Target, a bacterial SCP-2 family sterol carrier protein: MEAPPLAQIFAEMEKAFQPDAAAGIDAVFQYNISGDSGGDWNITVKDQTCEIKEGQAESPTTTLKVSFEDFVAMLTGEISGMQAWTSGKLKIEGDLMKSQLLERIFVPPDK
Starting binder, an antibody Fv given as its VH and VL: VH: EVQLVESGGGLVQPGGSLRLSCAASGFIFDDSIMDWVRQAPGKGLEWVADVKISKNEEIYNQRFKGRFTLSVDRSKNTLYLQMNSLRAEDTAVYYCARSLGKSRYFQYWGQGTLVTVSS VL: DIQMTQSPSSLSASVGDRVTITCKASQDVFLKLAWYQQKPGKAPKLLIYSAFFLYTGVPSRFSGSGSGTDFTLTISSLQPEDFATYYCQQYSGGPKTFGQGTKVEIK

A model of the two together, with the target as the first chain:
Amino acid sequence: MEAPPLAQIFAEMEKAFQPDAAAGIDAVFQYNISGDSGGDWNITVKDQTCEIKEGQAESPTTTLKVSFEDFVAMLTGEISGMQAWTSGKLKIEGDLMKSQLLERIFVPPDK
Amino acid sequence: EVQLVESGGGLVQPGGSLRLSCAASGFIFDDSIMDWVRQAPGKGLEWVADVKISKNEEIYNQRFKGRFTLSVDRSKNTLYLQMNSLRAEDTAVYYCARSLGKSRYFQYWGQGTLVTVSS
Amino acid sequence: DIQMTQSPSSLSASVGDRVTITCKASQDVFLKLAWYQQKPGKAPKLLIYSAFFLYTGVPSRFSGSGSGTDFTLTISSLQPEDFATYYCQQYSGGPKTFGQGTKVEIK
């Protein structure tokens, strides 16, 4: 049995975490990912570490709402976060400024 | 709608040269990454080179960089592959392929053109 | 260069069988993995992109899974038209590279 796609993706995101880029960041990023392979996942960034958990955080700093397909498209660089946001594919609630940090603190291979 | 048509293949002696063409239609040429991929008879696929058309940024498989050169004619929506110092092992079907946007996988392929390098 | 190794090199199966083809990358390619089908005398056709997603018009019996270095293409119920050679391709970094191919033969 292989792990569900989101669990695999978030495991890869944990490997992509950049502690040096996370200096001074204390935030909880909530992903609400829609579609058949979707789910709710949250990332706590604090003290230059990250902790990724399945589920809904009680008081996230920033919530990102996106379909599974568009989520993967952003992670692979096929569409930028800005393009997803301006086209309505990505909805951001809460601290918008903190959401801009995600691309610096999570850098997959080749990006 | 999208069409990629390769031409210029044929029989050539070792040490010779050939220029392959890929005529593109049905899409905005400047928004593409265009590739050459080859396949020797009975063998697998091998990437040769690509170009990001809008920036004229060329990347070569290092096996071919000294012998194979890309060029682009935007007025004709055509990608070229200049192949020099050809060897028997260069015998293959050469495919033109297209990636959309920032994708680097190939949504569209041409029919291929056969290059045979033989004495 | 990132090497892509497919298993098996060939297989025979009956119509209706579940077929699994694996692809292993020598380095982490994240999710940047595509699968192609090639029938004799034809150009390859894209089946799967970003490890998981069916390209337009691809039958739902095809599926992709995996991330990082280990990837799988599955055909849930093999059909006669699925006789072909299948290739994985990474597009993460360096020169784009393909697996050596897996030939699927129908018994």

The SCP-2 fold is best known for binding lipids. The Fv was modelled on a patch built from two helical stretches, Pro5 to Lys15 and Phe68 to Thr76, bordered by loop residues Glu2, Glu78 and Pro108 to Asp110. The patch mixed greasy surface (Pro5, Ile9, Phe68, Val72, Leu75) with acids (Glu12, Glu69, Glu78). Binder residues carry the prefix H: or L: and are numbered sequentially along each chain; residues without a prefix belong to the target.

The light chain did most of the work in the starting model. L:Phe30 and L:Leu31 in CDR-L1, with L:Phe52 and L:Phe53 in CDR-L2, covered the greasy surface, while L:Lys32 and L:Tyr49 hydrogen-bonded to Thr76 and Glu69. The heavy chain reached Glu78 through H:Tyr105 in CDR-H3. Both the structures and the binding changes below came from a structure prediction model's own assessment of the interface; nothing was measured in the lab.

L:Asp28Ile with L:Lys32Asn — predicted call: far worse. Both sites are in CDR-L1. L:Asp28 had touched Pro109 but sat near the like-charged Glu12, and L:Lys32 had hydrogen-bonded to the backbone of Thr76. The new complex had no reliable placement, so its contacts could not be read. Asparagine's shorter, uncharged side chain may have covered Thr76 poorly, though the pair cannot be separated. The starting design stayed the incumbent.

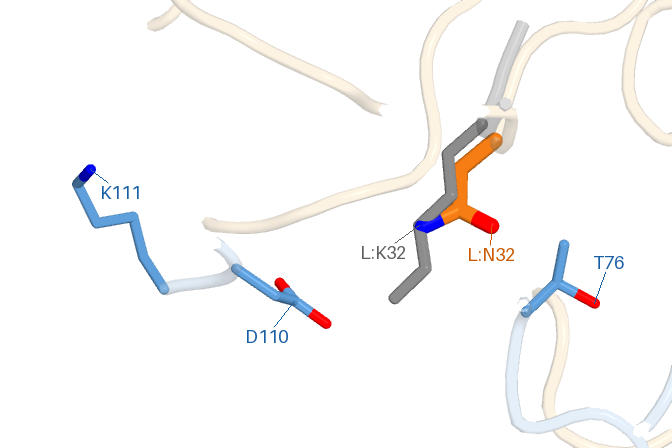
Close-up of L:Lys32Asn beside target residues Thr76, Asp110 and Lys111, with the old side chain in gray, the new one in orange and the target in blue. Dashes in these pictures mark polar contacts in a single prediction; only those that persist from model to model count as bonds in the text.

Due to L:Phe30Tyr and L:Lys32Ser, the interaction was predicted to be severely undermined. L:Phe30 had lain against Glu12, Leu75, Thr76 and Pro108, and L:Lys32 against Thr76. The model did not settle on a dependable pose for the variant. Tyrosine brings a polar hydroxyl to a largely greasy contact, and serine is much shorter than lysine; either could have hurt. The incumbent was unchanged.

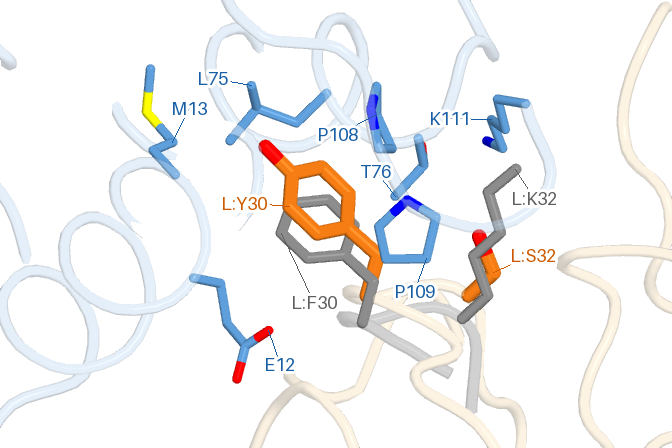
Close-up of L:Phe30Tyr and L:Lys32Ser, with target residues Glu12, Leu75, Thr76 and Pro108 among those drawn.

After L:Phe53Leu and L:Ser92Glu, the predicted affinity for the target was far lower. L:Phe53, in CDR-L2, had covered Phe68, Glu69 and Val72; L:Ser92, in CDR-L3, had only grazed Pro109 and Asp110. No trustworthy interface emerged. One plausible cause was the new glutamate's negative charge near Asp110, but the smaller leucine was not ruled out. The incumbent was kept.

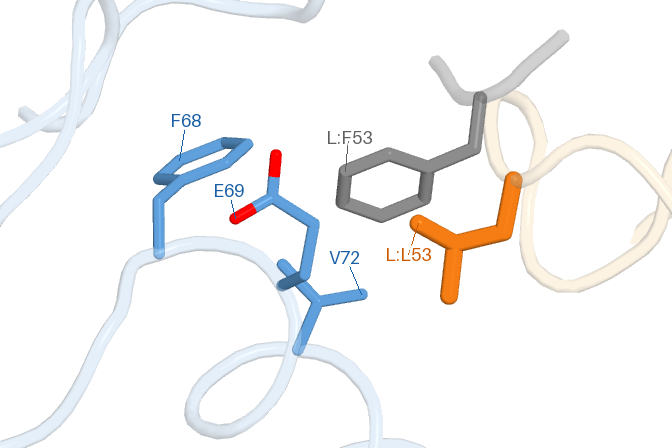
Close-up of L:Phe53Leu beside target residues Phe68, Glu69 and Val72.

The variant L:Lys32Leu with L:Tyr49Arg had a predicted target affinity similar to the incumbent's. L:Leu32 still covered Thr76 and also reached Asp110. At framework position 49, a hydrogen bond to Glu69 gave way to salt bridges with Glu69 and Glu78, while H:Tyr105 no longer packed against Glu78. The new charge pairing may simply have offset what was lost. Neither mutation was carried forward.

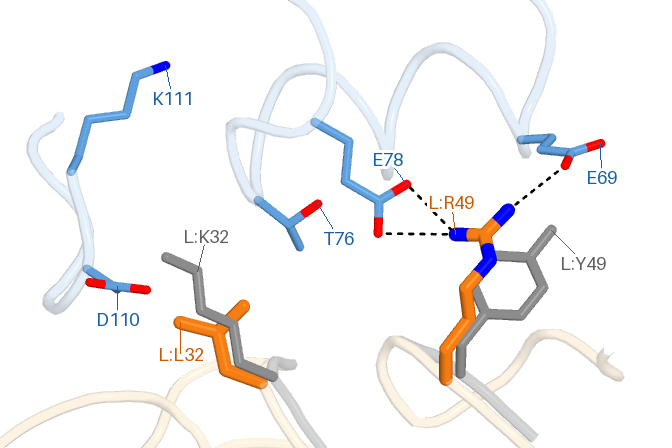
Close-up of L:Lys32Leu and L:Tyr49Arg, with target residues Glu69, Thr76, Glu78, Asp110 and Lys111.

L:Lys32Met, L:Phe52Trp and L:Tyr91Arg — predicted call: far worse. L:Phe52 had rested on Pro5 and Ile9, L:Lys32 on Thr76, and L:Tyr91, in CDR-L3, had made slight contact with Glu78. The pose was too uncertain to interpret. Tryptophan's extra bulk may not have fitted against Pro5 and Ile9, but three simultaneous changes leave that open. The incumbent stood.

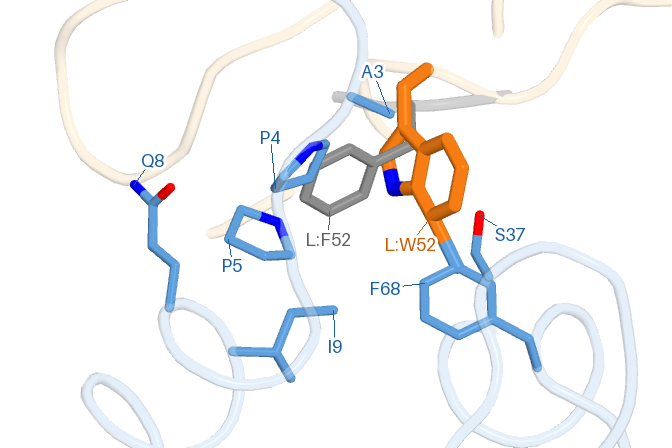
Close-up of L:Phe52Trp, with target residues Pro5, Ile9 and Phe68 among those drawn.

Due to L:Asp28Glu, L:Leu31Phe and L:Tyr49Ser, the interaction was predicted to be badly undermined. L:Leu31 had packed against Ile9, L:Tyr49 had hydrogen-bonded to Glu69, and L:Asp28 had sat near Glu12. The variant's interface could not be placed with confidence. Serine is far smaller than tyrosine and may have left Glu69 without a partner, although the other two mutations could equally be to blame. None was kept.

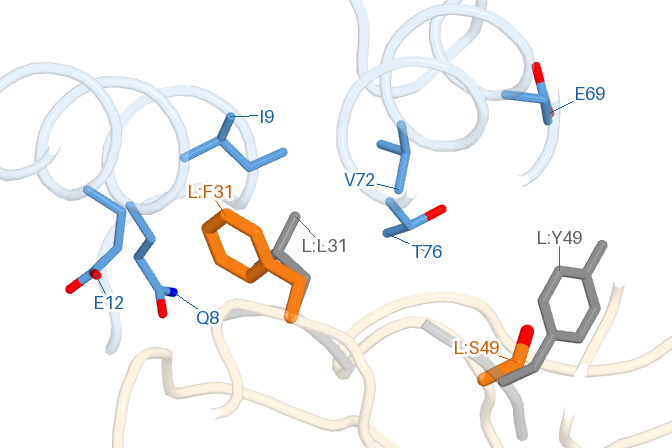
Close-up of L:Leu31Phe and L:Tyr49Ser, with target residues Ile9, Glu12, Glu69 and Val72 among those drawn.

After L:Tyr49Asn and L:Ser50Phe, the predicted affinity for the target was far lower. L:Ser50, in CDR-L2, had lightly touched Val72, Thr76 and Glu78, next to the contact between L:Tyr49 and Glu69. The model offered no dependable arrangement. A large phenylalanine where a small serine had fitted may have crowded the interface; the share owed to asparagine is unknown. The incumbent remained.

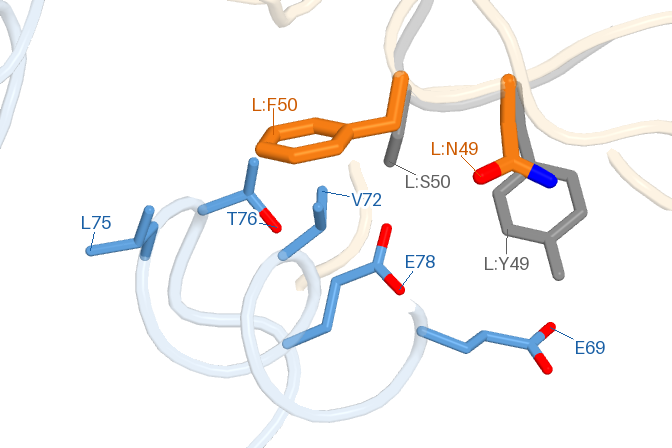
Close-up of L:Ser50Phe and L:Tyr49Asn laid onto the earlier design's pose, with target residues Glu69, Val72, Leu75, Thr76 and Glu78.

The variant H:Tyr105Arg, L:Lys32His and L:Tyr49Trp had a lower predicted target affinity than the incumbent. H:Tyr105 had both hydrogen-bonded to and packed against Glu78, L:Lys32 had held Thr76, and L:Tyr49 had held Glu69. The new contacts could not be resolved. Arginine should suit an acidic neighbor, so the loss may lie with the light-chain mutations, but nothing here isolated them. All three were dropped.

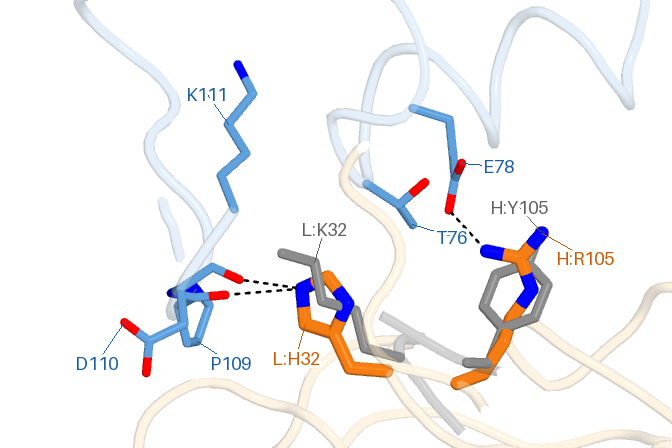
Close-up of L:Lys32His and H:Tyr105Arg, with target residues Thr76, Glu78, Pro109, Asp110 and Lys111.

L:Leu31Met with L:Phe52Tyr — predicted call: far worse. Both side chains had packed against Ile9, and L:Phe52 had also touched Pro5. No credible pose was returned. Both replacements keep some greasy character, so simple chemistry does not explain so large a drop. The incumbent held.

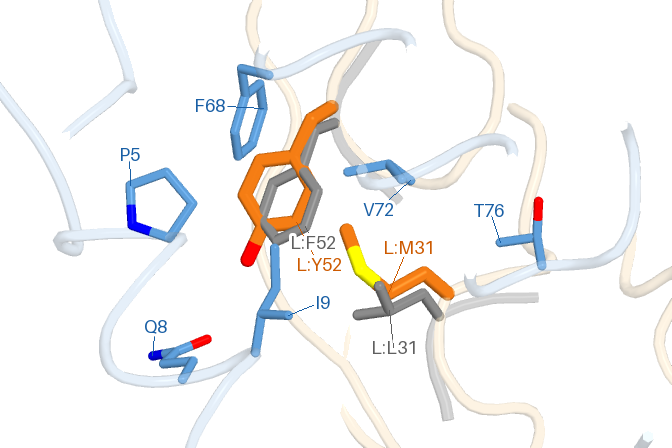
Close-up of L:Phe52Tyr and L:Leu31Met, with target residues Pro5, Ile9, Phe68 and Val72 among those drawn.

Due to L:Ser50Asp and L:Ser92Gly, the interaction was predicted to be undermined. This time the pose was readable. L:Asp50 packed against Thr76 but brought a negative charge close to Glu78; L:Gly92 kept the slight contact with Pro109 and Asp110, and H:Ser103 gained a hydrogen bond to Glu78. Repulsion between the two acids may have outweighed that gain. Neither mutation was adopted.

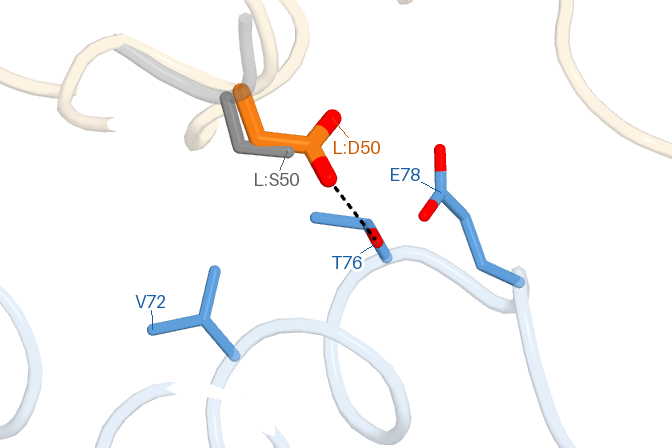
Close-up of L:Ser50Asp beside target residues Val72, Thr76 and Glu78.

After H:Tyr105Arg and L:Lys32Leu, the predicted affinity for the target was about the same. H:Arg105 formed a salt bridge with Glu78 in place of tyrosine's hydrogen bond and packing. L:Leu32 stayed on Thr76 and reached Asp110, but L:Tyr49 lost its hydrogen bond to Glu69. The gain in charge pairing may have been balanced by that loss. The incumbent was retained.

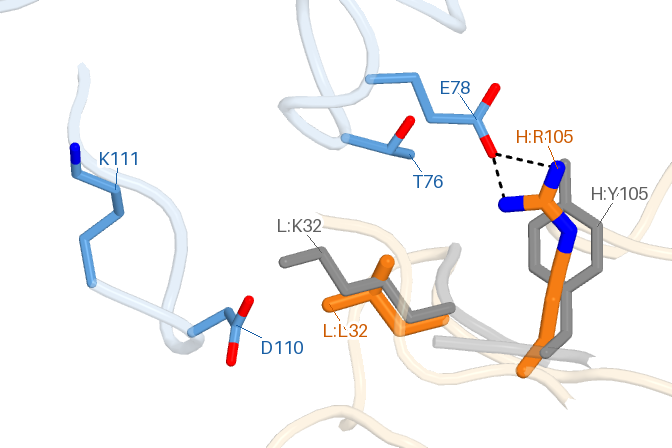
Close-up of L:Lys32Leu and H:Tyr105Arg, with target residues Thr76, Glu78, Asp110 and Lys111.

The variant H:Tyr105Phe, L:Tyr49Trp and L:Phe53His had a far lower predicted target affinity than the incumbent. The original residues had engaged Glu78, Glu69, and the Phe68, Glu69 and Val72 surface, respectively. The model could not place the altered interface reliably. Phenylalanine lacks the hydroxyl tyrosine needs to hydrogen-bond, and histidine is more polar than the ring it replaced; which mattered more is unclear. Nothing was carried forward.

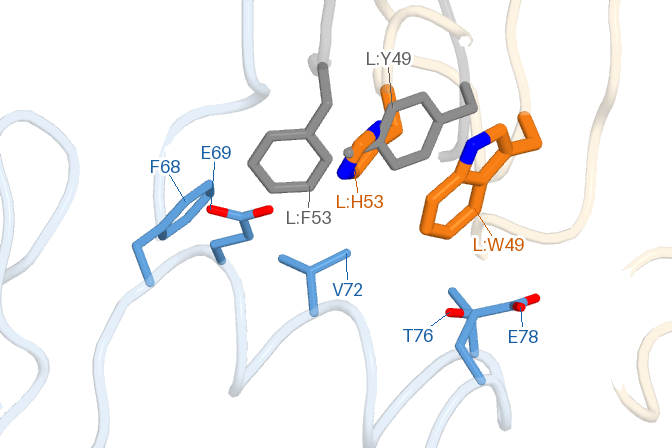
Close-up of L:Phe53His and L:Tyr49Trp, with target residues Phe68, Glu69, Val72, Thr76 and Glu78.

L:Phe30Tyr with L:Ser50Gly — predicted call: far worse. L:Phe30 had covered Glu12, Leu75, Thr76 and Pro108, while L:Ser50 had brushed Val72, Thr76 and Glu78. The resulting pose was not dependable. Glycine removes serine's side chain altogether, and tyrosine again added polarity at position 30; the two effects were not separated. The starting design was still the incumbent.

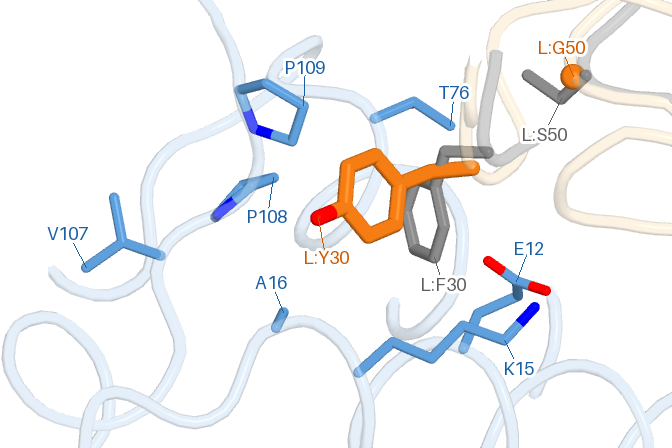
Close-up of L:Phe30Tyr and L:Ser50Gly, with target residues Glu12, Thr76, Pro108 and Pro109 among those drawn.

Due to H:Ser103Lys and L:Phe53Leu, the interaction was predicted to be reinforced. H:Ser103, in CDR-H3, had made only marginal contact with Glu78; H:Lys103 packed against it and formed a salt bridge. L:Leu53 left Phe68 but held Glu69 and Val72 and added Ala73, while L:Phe52 picked up Phe68. L:Ser67 lost its hydrogen bond to Glu12. The opposite charges of lysine and Glu78 offer a likely reason, though leucine's share is unknown. Both mutations were carried forward in a new incumbent.

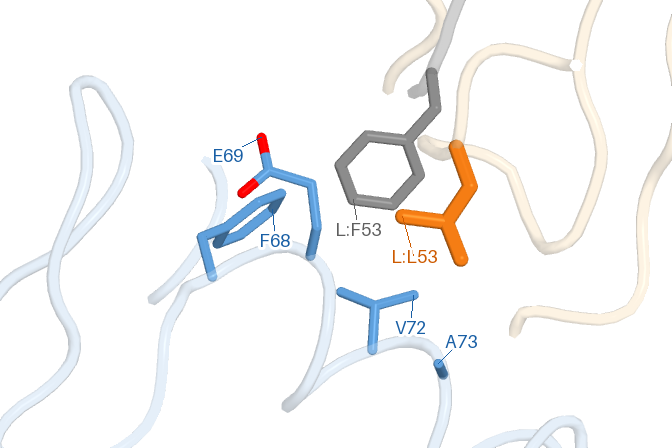
Close-up of L:Phe53Leu beside target residues Phe68, Glu69, Val72 and Ala73.

After H:Asp30Ser and L:Ser92Leu, the predicted affinity for the target was higher. H:30, in CDR-H1, had no steady target contact before or after. L:Ser92 had made a backbone-to-backbone hydrogen bond with Lys111; L:Leu92 instead lightly touched Pro109, Asp110 and Lys111. L:Lys32 also lost a salt bridge with Asp110, and L:Leu31 its contact with Leu75. These contacts do not explain the gain. Both mutations joined the incumbent.

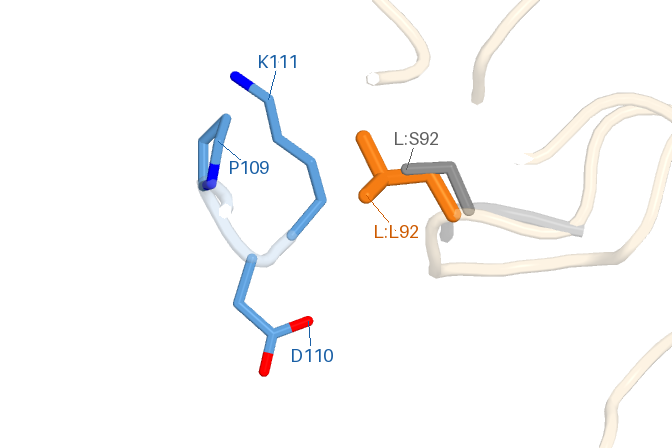
Close-up of L:Ser92Leu beside target residues Pro109, Asp110 and Lys111.

The variant H:Ile59Lys, H:Tyr105Arg and L:Phe52Tyr had a higher predicted target affinity than the incumbent. H:59, in CDR-H2, touched nothing steadily in either version. L:Tyr52 kept the contacts with Pro5, Ile9 and Phe68, and H:Arg105 replaced tyrosine's contacts with a salt bridge to Glu78. That charge pairing is the clearest candidate for the gain, but the three were not tested apart. All were carried forward.

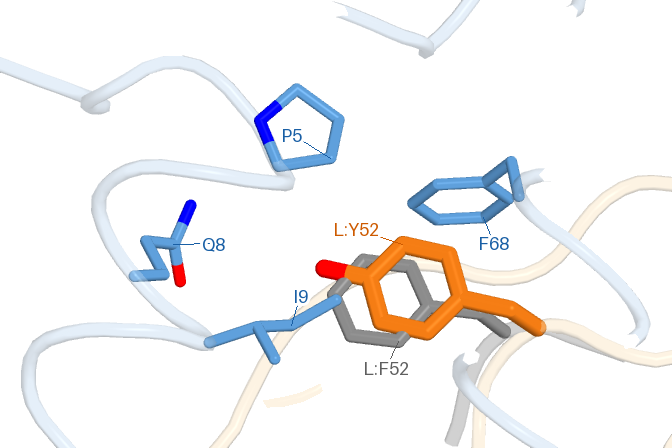
Close-up of L:Phe52Tyr beside target residues Pro5, Gln8, Ile9 and Phe68.

L:Tyr52Phe with L:Leu92Gln — predicted call: far worse. L:Phe52 kept the same neighbors, Pro5, Ile9 and Phe68. L:Gln92 exchanged leucine's packing on Pro109 for a hydrogen bond to that residue's backbone, and L:Asp28 lost a salt bridge with Lys15. Losing that charge pair may have contributed, but the visible changes seem small for so large a drop. The incumbent was unchanged.

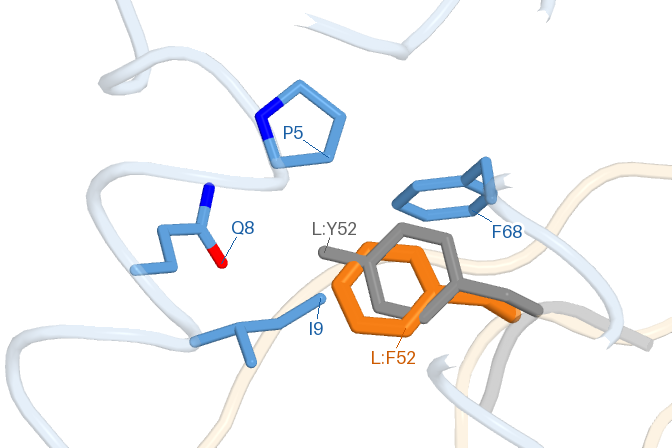
Close-up of L:Tyr52Phe beside target residues Pro5, Gln8, Ile9 and Phe68.

The overall best design was therefore the one carrying H:Asp30Ser, H:Ile59Lys, H:Ser103Lys, H:Tyr105Arg, L:Phe52Tyr, L:Phe53Leu and L:Ser92Leu, with a predicted affinity far above the start: VH: EVQLVESGGGLVQPGGSLRLSCAASGFIFSDSIMDWVRQAPGKGLEWVADVKISKNEEKYNQRFKGRFTLSVDRSKNTLYLQMNSLRAEDTAVYYCARSLGKKRRFQYWGQGTLVTVSS VL: DIQMTQSPSSLSASVGDRVTITCKASQDVFLKLAWYQQKPGKAPKLLIYSAYLLYTGVPSRFSGSGSGTDFTLTISSLQPEDFATYYCQQYLGGPKTFGQGTKVEIK

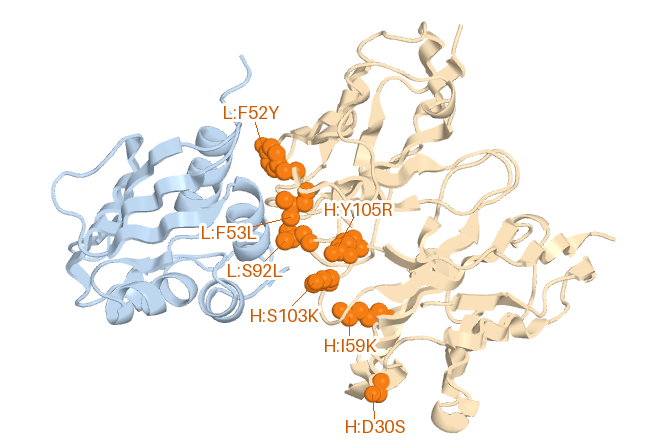
The whole final complex, with the target in pale blue, the binder in pale orange and the side chains that differ from the start shown as orange spheres.

For this target, the predictions favored a greasy light-chain surface joined to a basic heavy-chain tip. At H:103 and H:105, lysine and arginine suited the acidic Glu78, although arginine at H:105 appeared in variants that fell, held level and rose. In CDR-L1, the predictions favored keeping phenylalanine at L:30 and leucine at L:31; the substitutes tried there always fell, but always in company. L:32 accepted lysine or leucine over Thr76, while asparagine, serine, histidine and methionine appeared only in losing combinations.

In CDR-L2, L:52 called for an aromatic ring against Pro5, Ile9 and Phe68. Phenylalanine and tyrosine both served, while tryptophan was tried only in a losing combination. Leucine at L:53 worked alongside H:Lys103, though not alongside L:Glu92. Small, polar serine remained the favored choice at L:50, where it hydrogen-bonded to Thr76 in the final model, and leucine was favored at L:92, against Pro109. Tyrosine stayed at L:49, with arginine a tolerated alternative in one pairing. The main things to avoid were added negative charge near Glu78 or Asp110, and bulk at L:50. Because the mutations were always tested in groups, these remain leanings of the model rather than settled rules.